A minibinder against a nuclease-like protein

The target, a nuclease-like protein from Halalkalicoccus, has this sequence: MNRRTFLATAGVALSGPGIASAAPPTRPPIRLYSPASQLAADGSPLTDDSVVAAWAEPTAYNRTAGRSEPVRYDGSIPLVSIDGRVAGIGSMLVADPARQGGHATYADSNGRALLALWDALVDGTRVRWDATHDQYWSLDAFGRFRDLAGREGYELGSADAVDRSTLADADGLVVTTPPRAFDPEELDALAAFVDRGGALFLHDQATFRGLDETDNLNAIAERLDLAFRFNADEVNDDEANAGAPFEVLTTAYDPDQFV

The starting design, a 90-residue minibinder, has this one: GITKEEALEMADELLEKVEEFKDDEVSAQDALDVAKELIDKLEASEKFKELAKKAKKYYDVAKEAAEGGDFHKTEIVLHKLYFLLIKTLR

Modelled complex:
């Protein structure tokens, strides 16, 4: 029973006579630094397995990231969600360690997981980071991943505007936690971009009240009528972590969705 | 007032204090004091007053987190403050 004491990492020992083959390959964990969870479009807990691509381990819990009570879960906590060509991701996944204070952040499995998601959603090779909403997590925070994605044929760059002409040169767009709100013309440009087959990657993280980053992601989700929203929480795990409870580890993802 | 070079030096001192705070070598208040001193000097400068306004928002959030004993959040927000300063000043 005890889901809190079950290790979420590789190394579950098989015992007993009669096992003729080696243990099945264990799925490598992905690491999420200070992650936030996702909700259904109506703000209730998101439970739809067809939308959620990765869950926290059963030992995870969420906590208040600011002064407001977050939405709580009776079941598993969603960390990555997909609606069409739009992904909502509860952390940066692949930011360089120096930009996360040296905390355990990026593993090879994270880069492979994000590339698998890009391979599934991006029609083309040109992926851009929005540079125009005061983002702390600009493209320069992703040097290791930029090298990895470049070797796989992707061309990464920054978008200096969120408008139709600038986005016409992109096949995918990354929006990391945006402190500045999107105006109506920018929201319209994002909608047009997705309508034309562009892939959009919305990266959240636990956000403190007064910095507005999650509200600004939810304005995008609302404009695009996505099946998910972003919760105002921080997901922790006292068991499945990489050194501290906010350095969450999970193997609860479908490798076919990330392969 | 404060020059760009002096502000960059103080921002580097802030990062050093945040790292020492992360390692339990100094208190959260020690890191907050360095941040406050820099923000006050930026605020007194016409050249940097808009940066000071942005930085004050991060400082206030970090201070509130520290007063509530949430030192993980204090650390995150002070790192964000450091990078705001560096991105703007360099």
């Amino acid at each position: 029973m005890n889901r809190r004491t079950f290790l979420a990492t590789a190394g579950v020992a098989l015992s007993g006579p009669g096992i003729a083959s080696a243990a099945p390959p264990t799925r490598p964990p992905i690491r999420l630094y200070s992650p936030a969870s996702q909700l259904a479009a109506d703000g209730s807990p998101l439970t739809d397995d067809s939308v959620v691509a990765a869950w926290a381990e059963p030992t995870a819990y969420n906590r208040t990231a600011g002064r407001s009570e977050p939405v709580r879960y009776d079941g598993s906590i969603p960390l990555v969600s997909i609606d069409g060509r739009v992904a909502g991701i509860g952390s940066m996944l692949v930011a360089d360690p120096a930009r996360q204070g040296g905390h355990a952040t990026y593993a090879d499995s994270n880069g492979r997981a994000l590339l698998a998601l890009w391979d599934a959603l991006v029609d083309g090779t040109r992926v851009r980071w929005d540079a125009t909403h005061d983002q702390y997590w600009s493209l320069d925070a992703f040097g290791r991943f930029r090298d990895l994605a470049g070797r796989e044929g992707y061309e990464l760059g920054s978008a200096d505007a969120v408008d139709r002409s600038t986005l016409a040169d992109a096949d995918g767009l990354v929006v990391t936690t945006p402190p500045r709100a999107f105006d109506p013309e920018e929201l319209d440009a994002l909608a047009a971009f997705v309508d034309r087959g562009g892939a959009l990657f919305l990266h959240d993280q636990a956000t403190f009240r007064g910095l507005d980053e999650t509200d600004n992601l939810n304005a995008i989700a609302e404009r695009l009528d996505l099946a998910f929203r972003f919760n105002a929480d921080e997901v922790n795990d006292d068991e499945a972590n990489a050194g501290a409870p906010f350095e969450v580890l999970t193997t609860a993802y479908d490798p076919d969705q990330f392969v | 007032g404060i020059t760009k070079e002096e502000a960059l030096e103080m921002a580097d001192e802030l990062l050093e204090k945040v790292e020492e705070f992360k390692d339990d070598e100094v208190s959260a208040q020690d890191a907050l004091d360095v941040a406050k001193e820099l923000i006050d000097k930026l605020e007194a400068s016409e050249k940097f007053k808009e940066l000071a306004k942005k930085a004050k928002k991060y400082y206030d959030v970090a201070k509130e987190a520290a007063e509530g004993g949430d030192f993980h959040k204090t650390e995150i927000v002070l790192h964000k403050l450091y990078f705001l300063l560096i991105k703007t000043l360099r």

The site includes the target's aromatic Tyr33, Tyr136, Phe208 and Phe246, the aliphatic Leu211, and the charged Arg63, Arg99 and Glu234. The binder approaches it mainly with helices 3 and 4 and the loop between them. Every structure here, and every gain, loss or tie, is computed rather than measured. Each mutant is compared with the template, the best design up to that point, and every substitution is in the binder.

1. Q: In helix 4, Lys80 rests against the target's Tyr136, and Phe83 against Arg99 and Tyr136. What happens with K80H and F83I together? A: The pair is strongly disfavored by the calculation, and no reliable pose emerges. Both side chains become shorter, which may weaken the packing around Tyr136, but neither can be blamed alone.

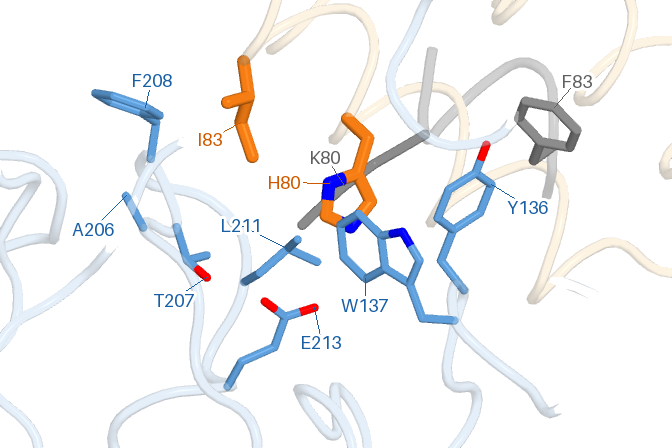
K80H and F83I near the target's Tyr136, Trp137 and Phe208, with old side chains gray, new ones orange and target residues blue. In every panel, a dashed line is a polar contact in that particular model; the discussion ignores those that don't recur across predictions.

2. Q: His72, in helix 4, hydrogen-bonds to the target's Glu234 and lies against Phe246. How does H72V compare? A: It is inferior by the score. The binder shifts, with Val72 meeting the target's Tyr33 and His103, while the binder's Asp70 approaches the like-charged Glu234 and its Lys73 pairs with that glutamate. Valine has neither a ring nor a side-chain hydrogen-bond donor, so it probably cannot hold histidine's place.

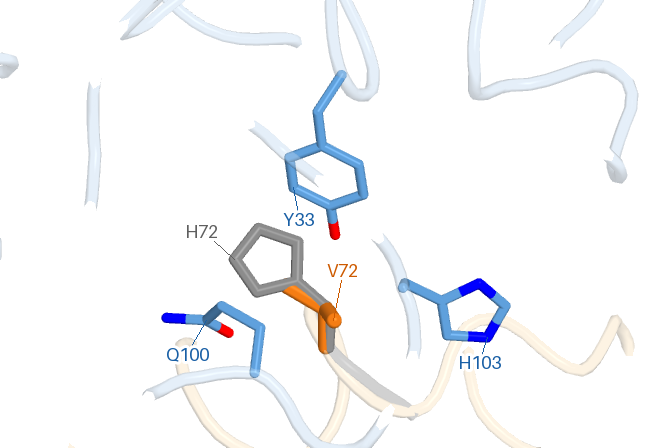
H72V with the target's Tyr33, Gln100 and His103, the old binder laid onto the new pose.

3. Q: Lys57, in helix 3, only grazes the target's Gly210. What does K57L do? A: It is neutral by the score, and the template stays. The binder adopts a different pose in which Leu57 has no lasting target contact, so the added hydrophobic surface apparently goes unused.

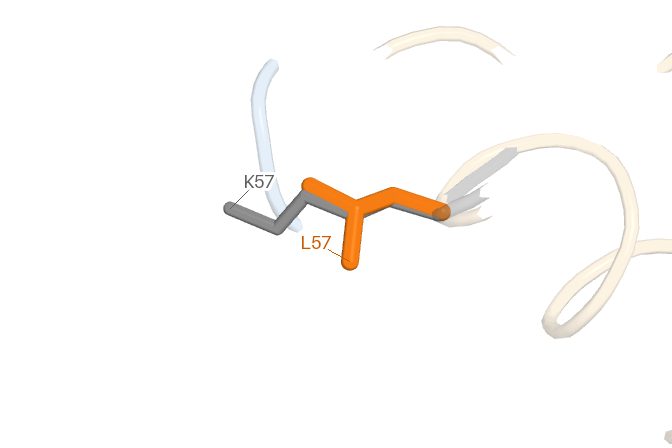
K57L, the old binder laid onto the new pose, with no target residue within drawing range.

4. Q: Val77, in helix 4, sits against the target's Phe208. How does V77F fare? A: It is expected to hurt, and the binder cannot be placed with confidence. Two aromatic rings can pack well, but a space that suits valine may be too tight for phenylalanine.

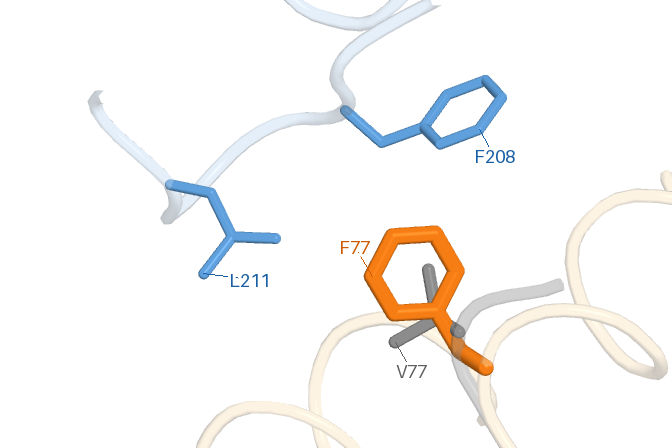
V77F beside the target's Phe208 and Leu211.

5. Q: Tyr58, in helix 3, leans on the target's Leu211. What follows from Y58W? A: The calculation disfavors it heavily and gives no trustworthy pose. Tryptophan is still aromatic, so its extra bulk or the missing hydroxyl is the likelier cause.

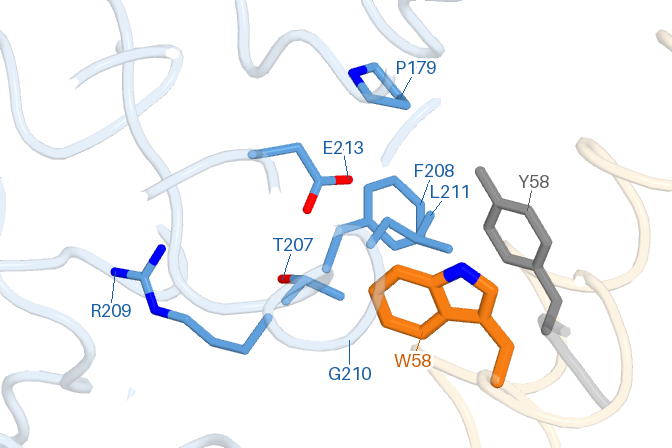
Y58W among the target's Pro179, Phe208 and Leu211.

6. Q: Phe83 contacts the target's Arg99 and Tyr136. What is the effect of F83V alone? A: By the score it is about level with the template, which is kept. Val83 makes no steady contact, while the binder's His79 gains one with the target's Tyr136 and His72 one with Tyr33. These may compensate for the ring. The tie casts suspicion on K80H in the first mutant, though valine is not isoleucine.

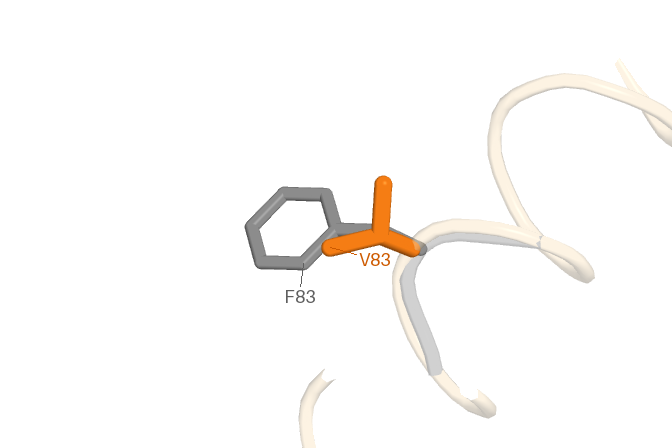
F83V, the old binder laid onto the new pose, with no target residue near enough to draw.

7. Q: His72 engages the target's Glu234 and Phe246. How does H72N perform? A: This mutant is far inferior by the score, with no dependable pose. Asparagine can donate a hydrogen bond, so that ability alone seems insufficient. Histidine's reach and ring probably matter too.

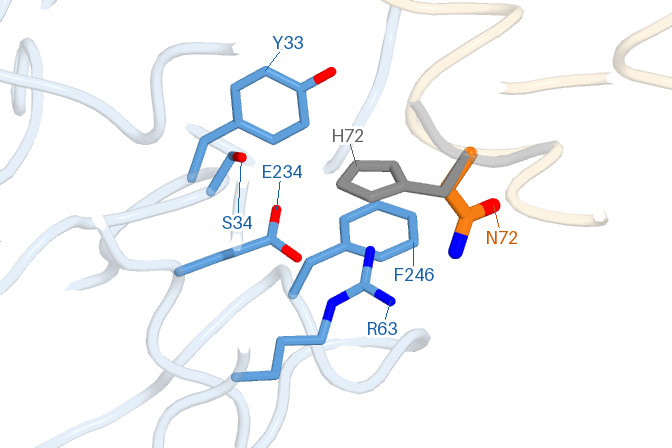
H72N laid onto the earlier pose, near the target's Tyr33, Glu234 and Phe246.

8. Q: Asp70, in the loop before helix 4, forms a salt bridge with the target's Arg63. What about D70N? A: It is expected to hurt badly, and the pose becomes uncertain. Asparagine has much the same shape without the charge, but the contacts do not establish why it fares so poorly.

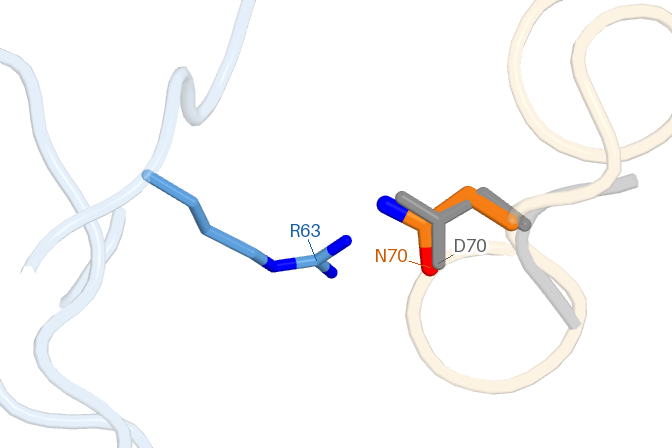
D70N laid onto the earlier pose, with the target's Arg63.

9. Q: What if His72, the partner of the target's Glu234 and Phe246, undergoes the substitution H72E? A: It is disfavored by the calculation, with no convincing placement. A carboxylate could repel Glu234, yet neutral asparagine does worse, so charge cannot be the whole explanation. What valine, asparagine and glutamate all lack is a ring that also donates a hydrogen bond.

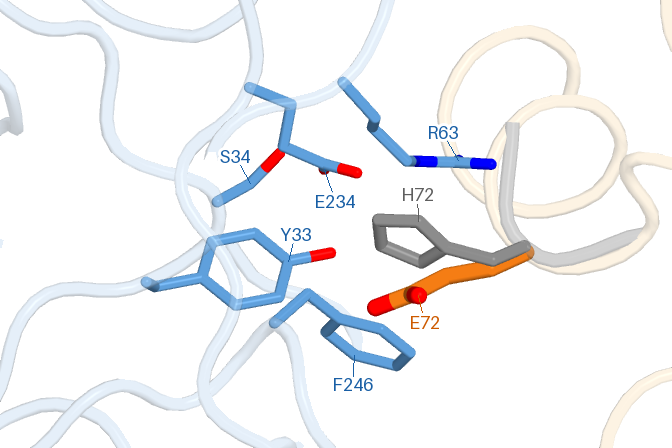
H72E laid onto the earlier pose, near the target's Arg63, Glu234 and Phe246.

10. Q: His79, in helix 4, lies against the target's Gly101. Where does H79K lead? A: The calculation favors it, and this mutant becomes the template. Lys79 now rests on the target's Tyr136, although the binder's Lys73 loses contact with Ala65. Lysine's long, flexible chain plausibly suits the aromatic surface, offering methylene groups for packing while its charged tip stays near polar groups or water.

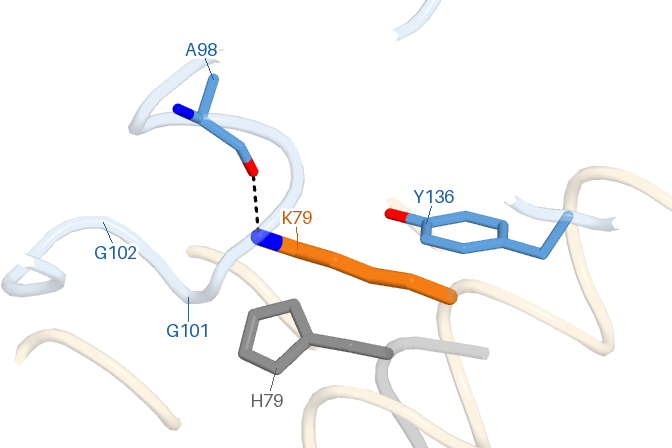
H79K with the target's Ala98, Gly101 and Tyr136.

11. Q: Phe83 still adjoins the target's Arg99 and Tyr136. What does F83W bring? A: By the score it is greatly inferior. Trp83 touches the target's Tyr136, Trp137, Gln205, Phe208 and Leu211, but the binder sits in a different pose. Since the smaller valine is tolerated, the larger ring probably does not fit the original arrangement. A well-surrounded residue need not mean a better interface.

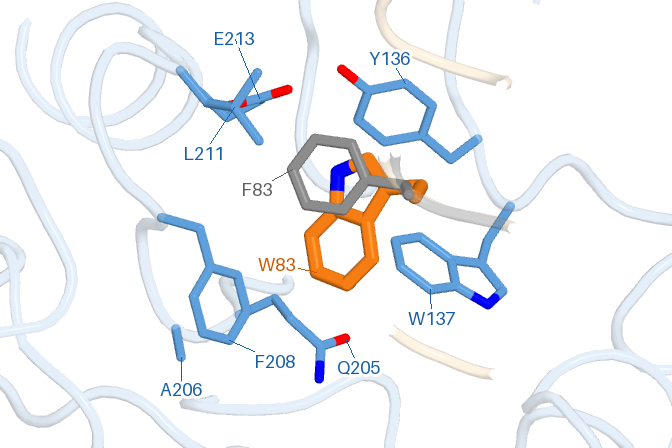
F83W with the target's Tyr136, Trp137, Phe208 and Leu211, the old binder laid onto the new pose.

12. Q: In the template, Glu64 of helix 3 forms a salt bridge with the target's Arg209. How does E64A turn out? A: It is strongly disfavored by the calculation, leaving no credible pose. Alanine suits a helix but has neither the reach nor the charge to engage an arginine, which may explain the loss.

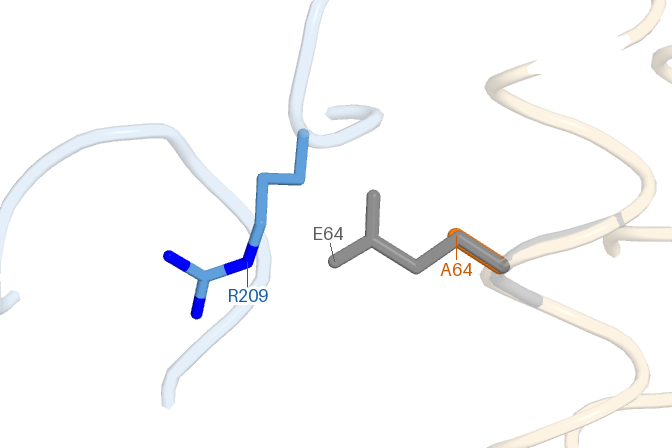
E64A laid onto the earlier pose, with the target's Arg209.

13. Q: Glu64 pairs with the target's Arg209, while Lys80 lies along Tyr136 and now also pairs with Glu213. What comes of E64N with K80Q? A: Together they are expected to hurt severely, and the binder's position is unresolved. Both new residues are polar but uncharged, so neither can keep its salt bridge. Their separate shares of the loss are unknown.

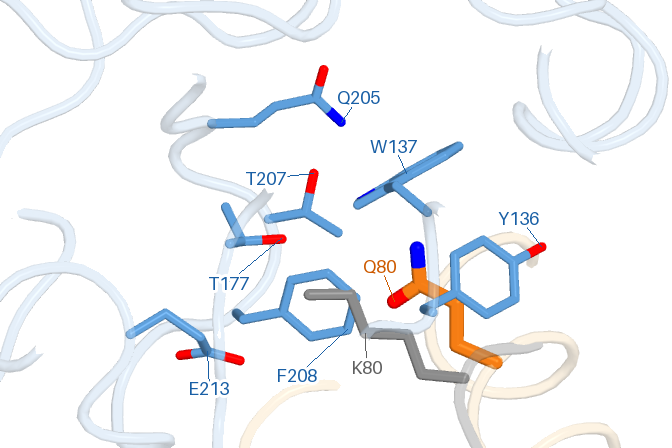
K80Q near the target's Tyr136, Trp137 and Glu213.

14. Q: Asp70 remains paired with the target's Arg63. How does D70S compare? A: It is superior by the score and is carried forward. Ser70 has no persistent target contact, and the binder's Ile76 loses one with Phe208, so the contacts do not explain the gain. The salt bridge appears dispensable here, which argues against reading D70N as a simple loss of charge. A smaller side chain may just suit this loop.

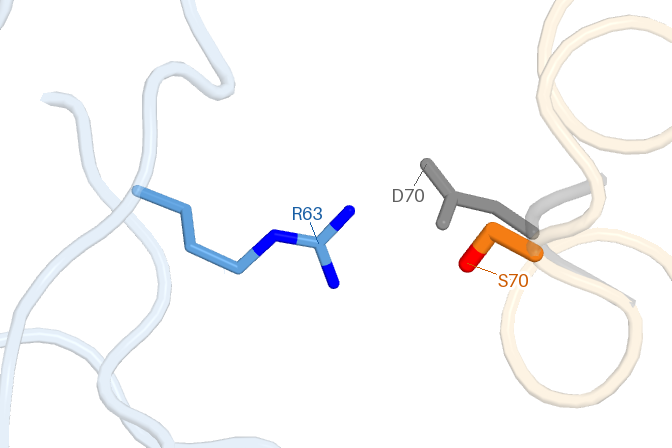
D70S with the target's Arg63.

15. Q: Val61, in helix 3, nestles against the target's Phe208, Gly210 and Leu211. What does V61S do? A: The calculation disfavors it by a wide margin. The pose changes, and Ser61 holds no steady contact. A small hydroxyl-bearing residue is probably a poor replacement for valine's branched hydrocarbon on this nonpolar patch.

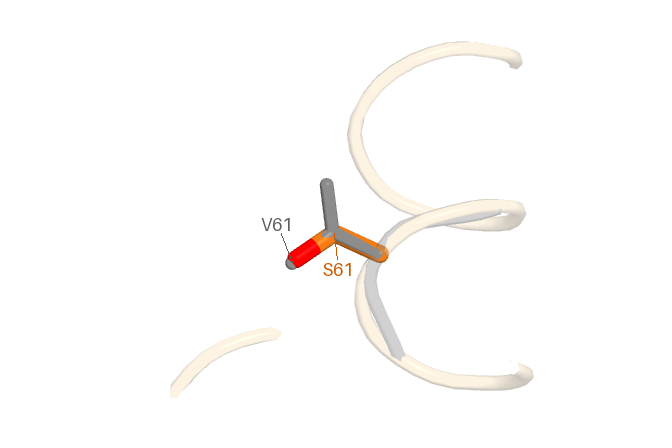
V61S, the old binder laid onto the new pose, with no target residue close enough to show.

16. Q: Phe48, in a loop, has no regular target contact, while Lys73 of helix 4 hydrogen-bonds to the backbone of the target's Thr207 and leans on Phe208. What of F48Y with K73V? A: The pair is expected to help and gives the new template. Tyr48 stays off the interface, and Val73 just brushes the target's Ser34, Phe208 and Glu234. Elsewhere, the binder's Ser70 gains a hydrogen bond to Arg63, Glu64 meets Arg67, and Ile76 meets Tyr136. A shorter residue at 73 may let its neighbors settle, but neither substitution is tested alone.

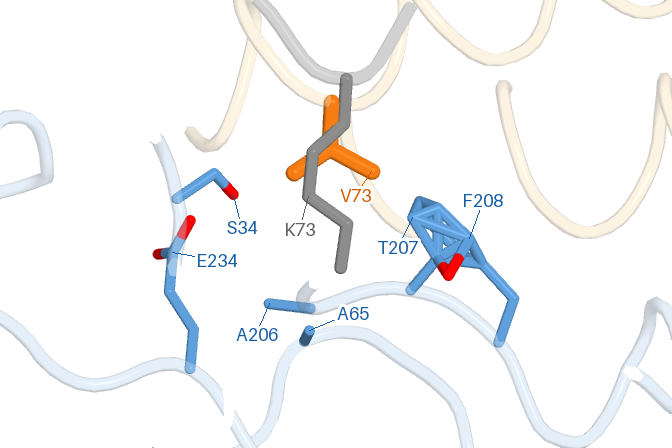
K73V among the target's Ser34, Thr207, Phe208 and Glu234.

17. Q: Ile76, in helix 4, fits against the target's Gln100, Tyr136 and Trp137, while Lys80 contacts Tyr136 and pairs with Glu213. What happens with I76Y and K80H? A: The mutant is much inferior by the score. Tyr76 instead meets the target's Tyr33 and hydrogen-bonds to the backbone of Ala206. His80 keeps Tyr136 but lacks the salt bridge. Either the displaced packing or the missing ion pair could be responsible, or both.

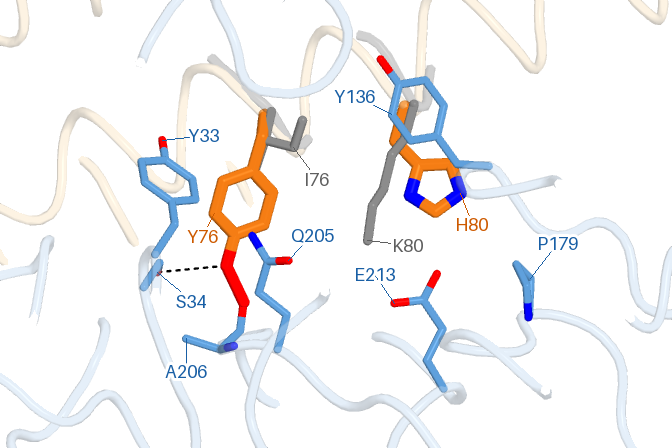
I76Y and K80H with the target's Tyr33, Tyr136, Ala206 and Glu213.

The best design overall is mutant 16, which carries F48Y, D70S, K73V and H79K. It is far superior to the start by the score, and its interface is predicted with confidence.

Its sequence is: GITKEEALEMADELLEKVEEFKDDEVSAQDALDVAKELIDKLEASEKYKELAKKAKKYYDVAKEAAEGGSFHVTEIVLKKLYFLLIKTLR

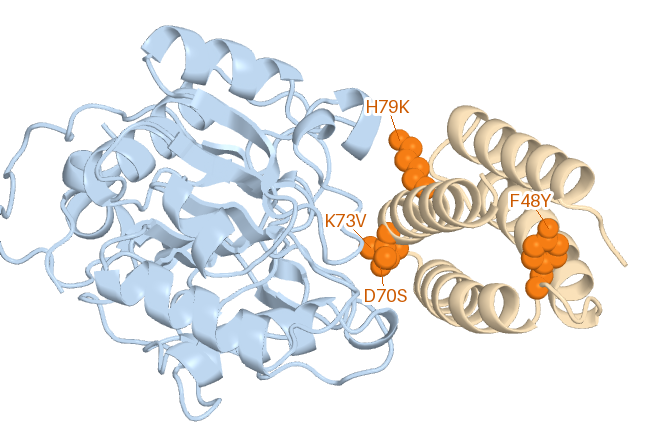
The final complex, with the target pale blue, the binder pale orange and side chains that differ from the start as orange spheres.

What does this target want from a binder? The predictions favor close-fitting side chains of moderate size on its nonpolar surfaces. The binder's Tyr58 and Val61 cover the target's Leu211, and Ile76 sits against Tyr136 and Trp137. Position 77 does better with valine than with phenylalanine, and 83 accepts either.

Around these, the predictions favor specific polar partners. Histidine at binder position 72 serves both Glu234 and Phe246. Lysine at 79 lies on Tyr136 and, in the final model, hydrogen-bonds to the backbone of Ala98. Lysine at 80 joins Tyr136 and Glu213, and every mutant replacing it fares far worse, though always with another substitution. Glutamate is preferred at 64, near Arg209 or Arg67, and serine at 70, beside Arg63. Valine at 73 is supported only in company with Tyr48. The binder's Lys57 and Lys87 end up paired with the target's Asp212 and Asp134, although K57L is neutral earlier and 87 is untested.

The predictions weigh against larger rings at 58, 77 and 83, serine at 61, alanine at 64, asparagine at 70, and every replacement tried for His72.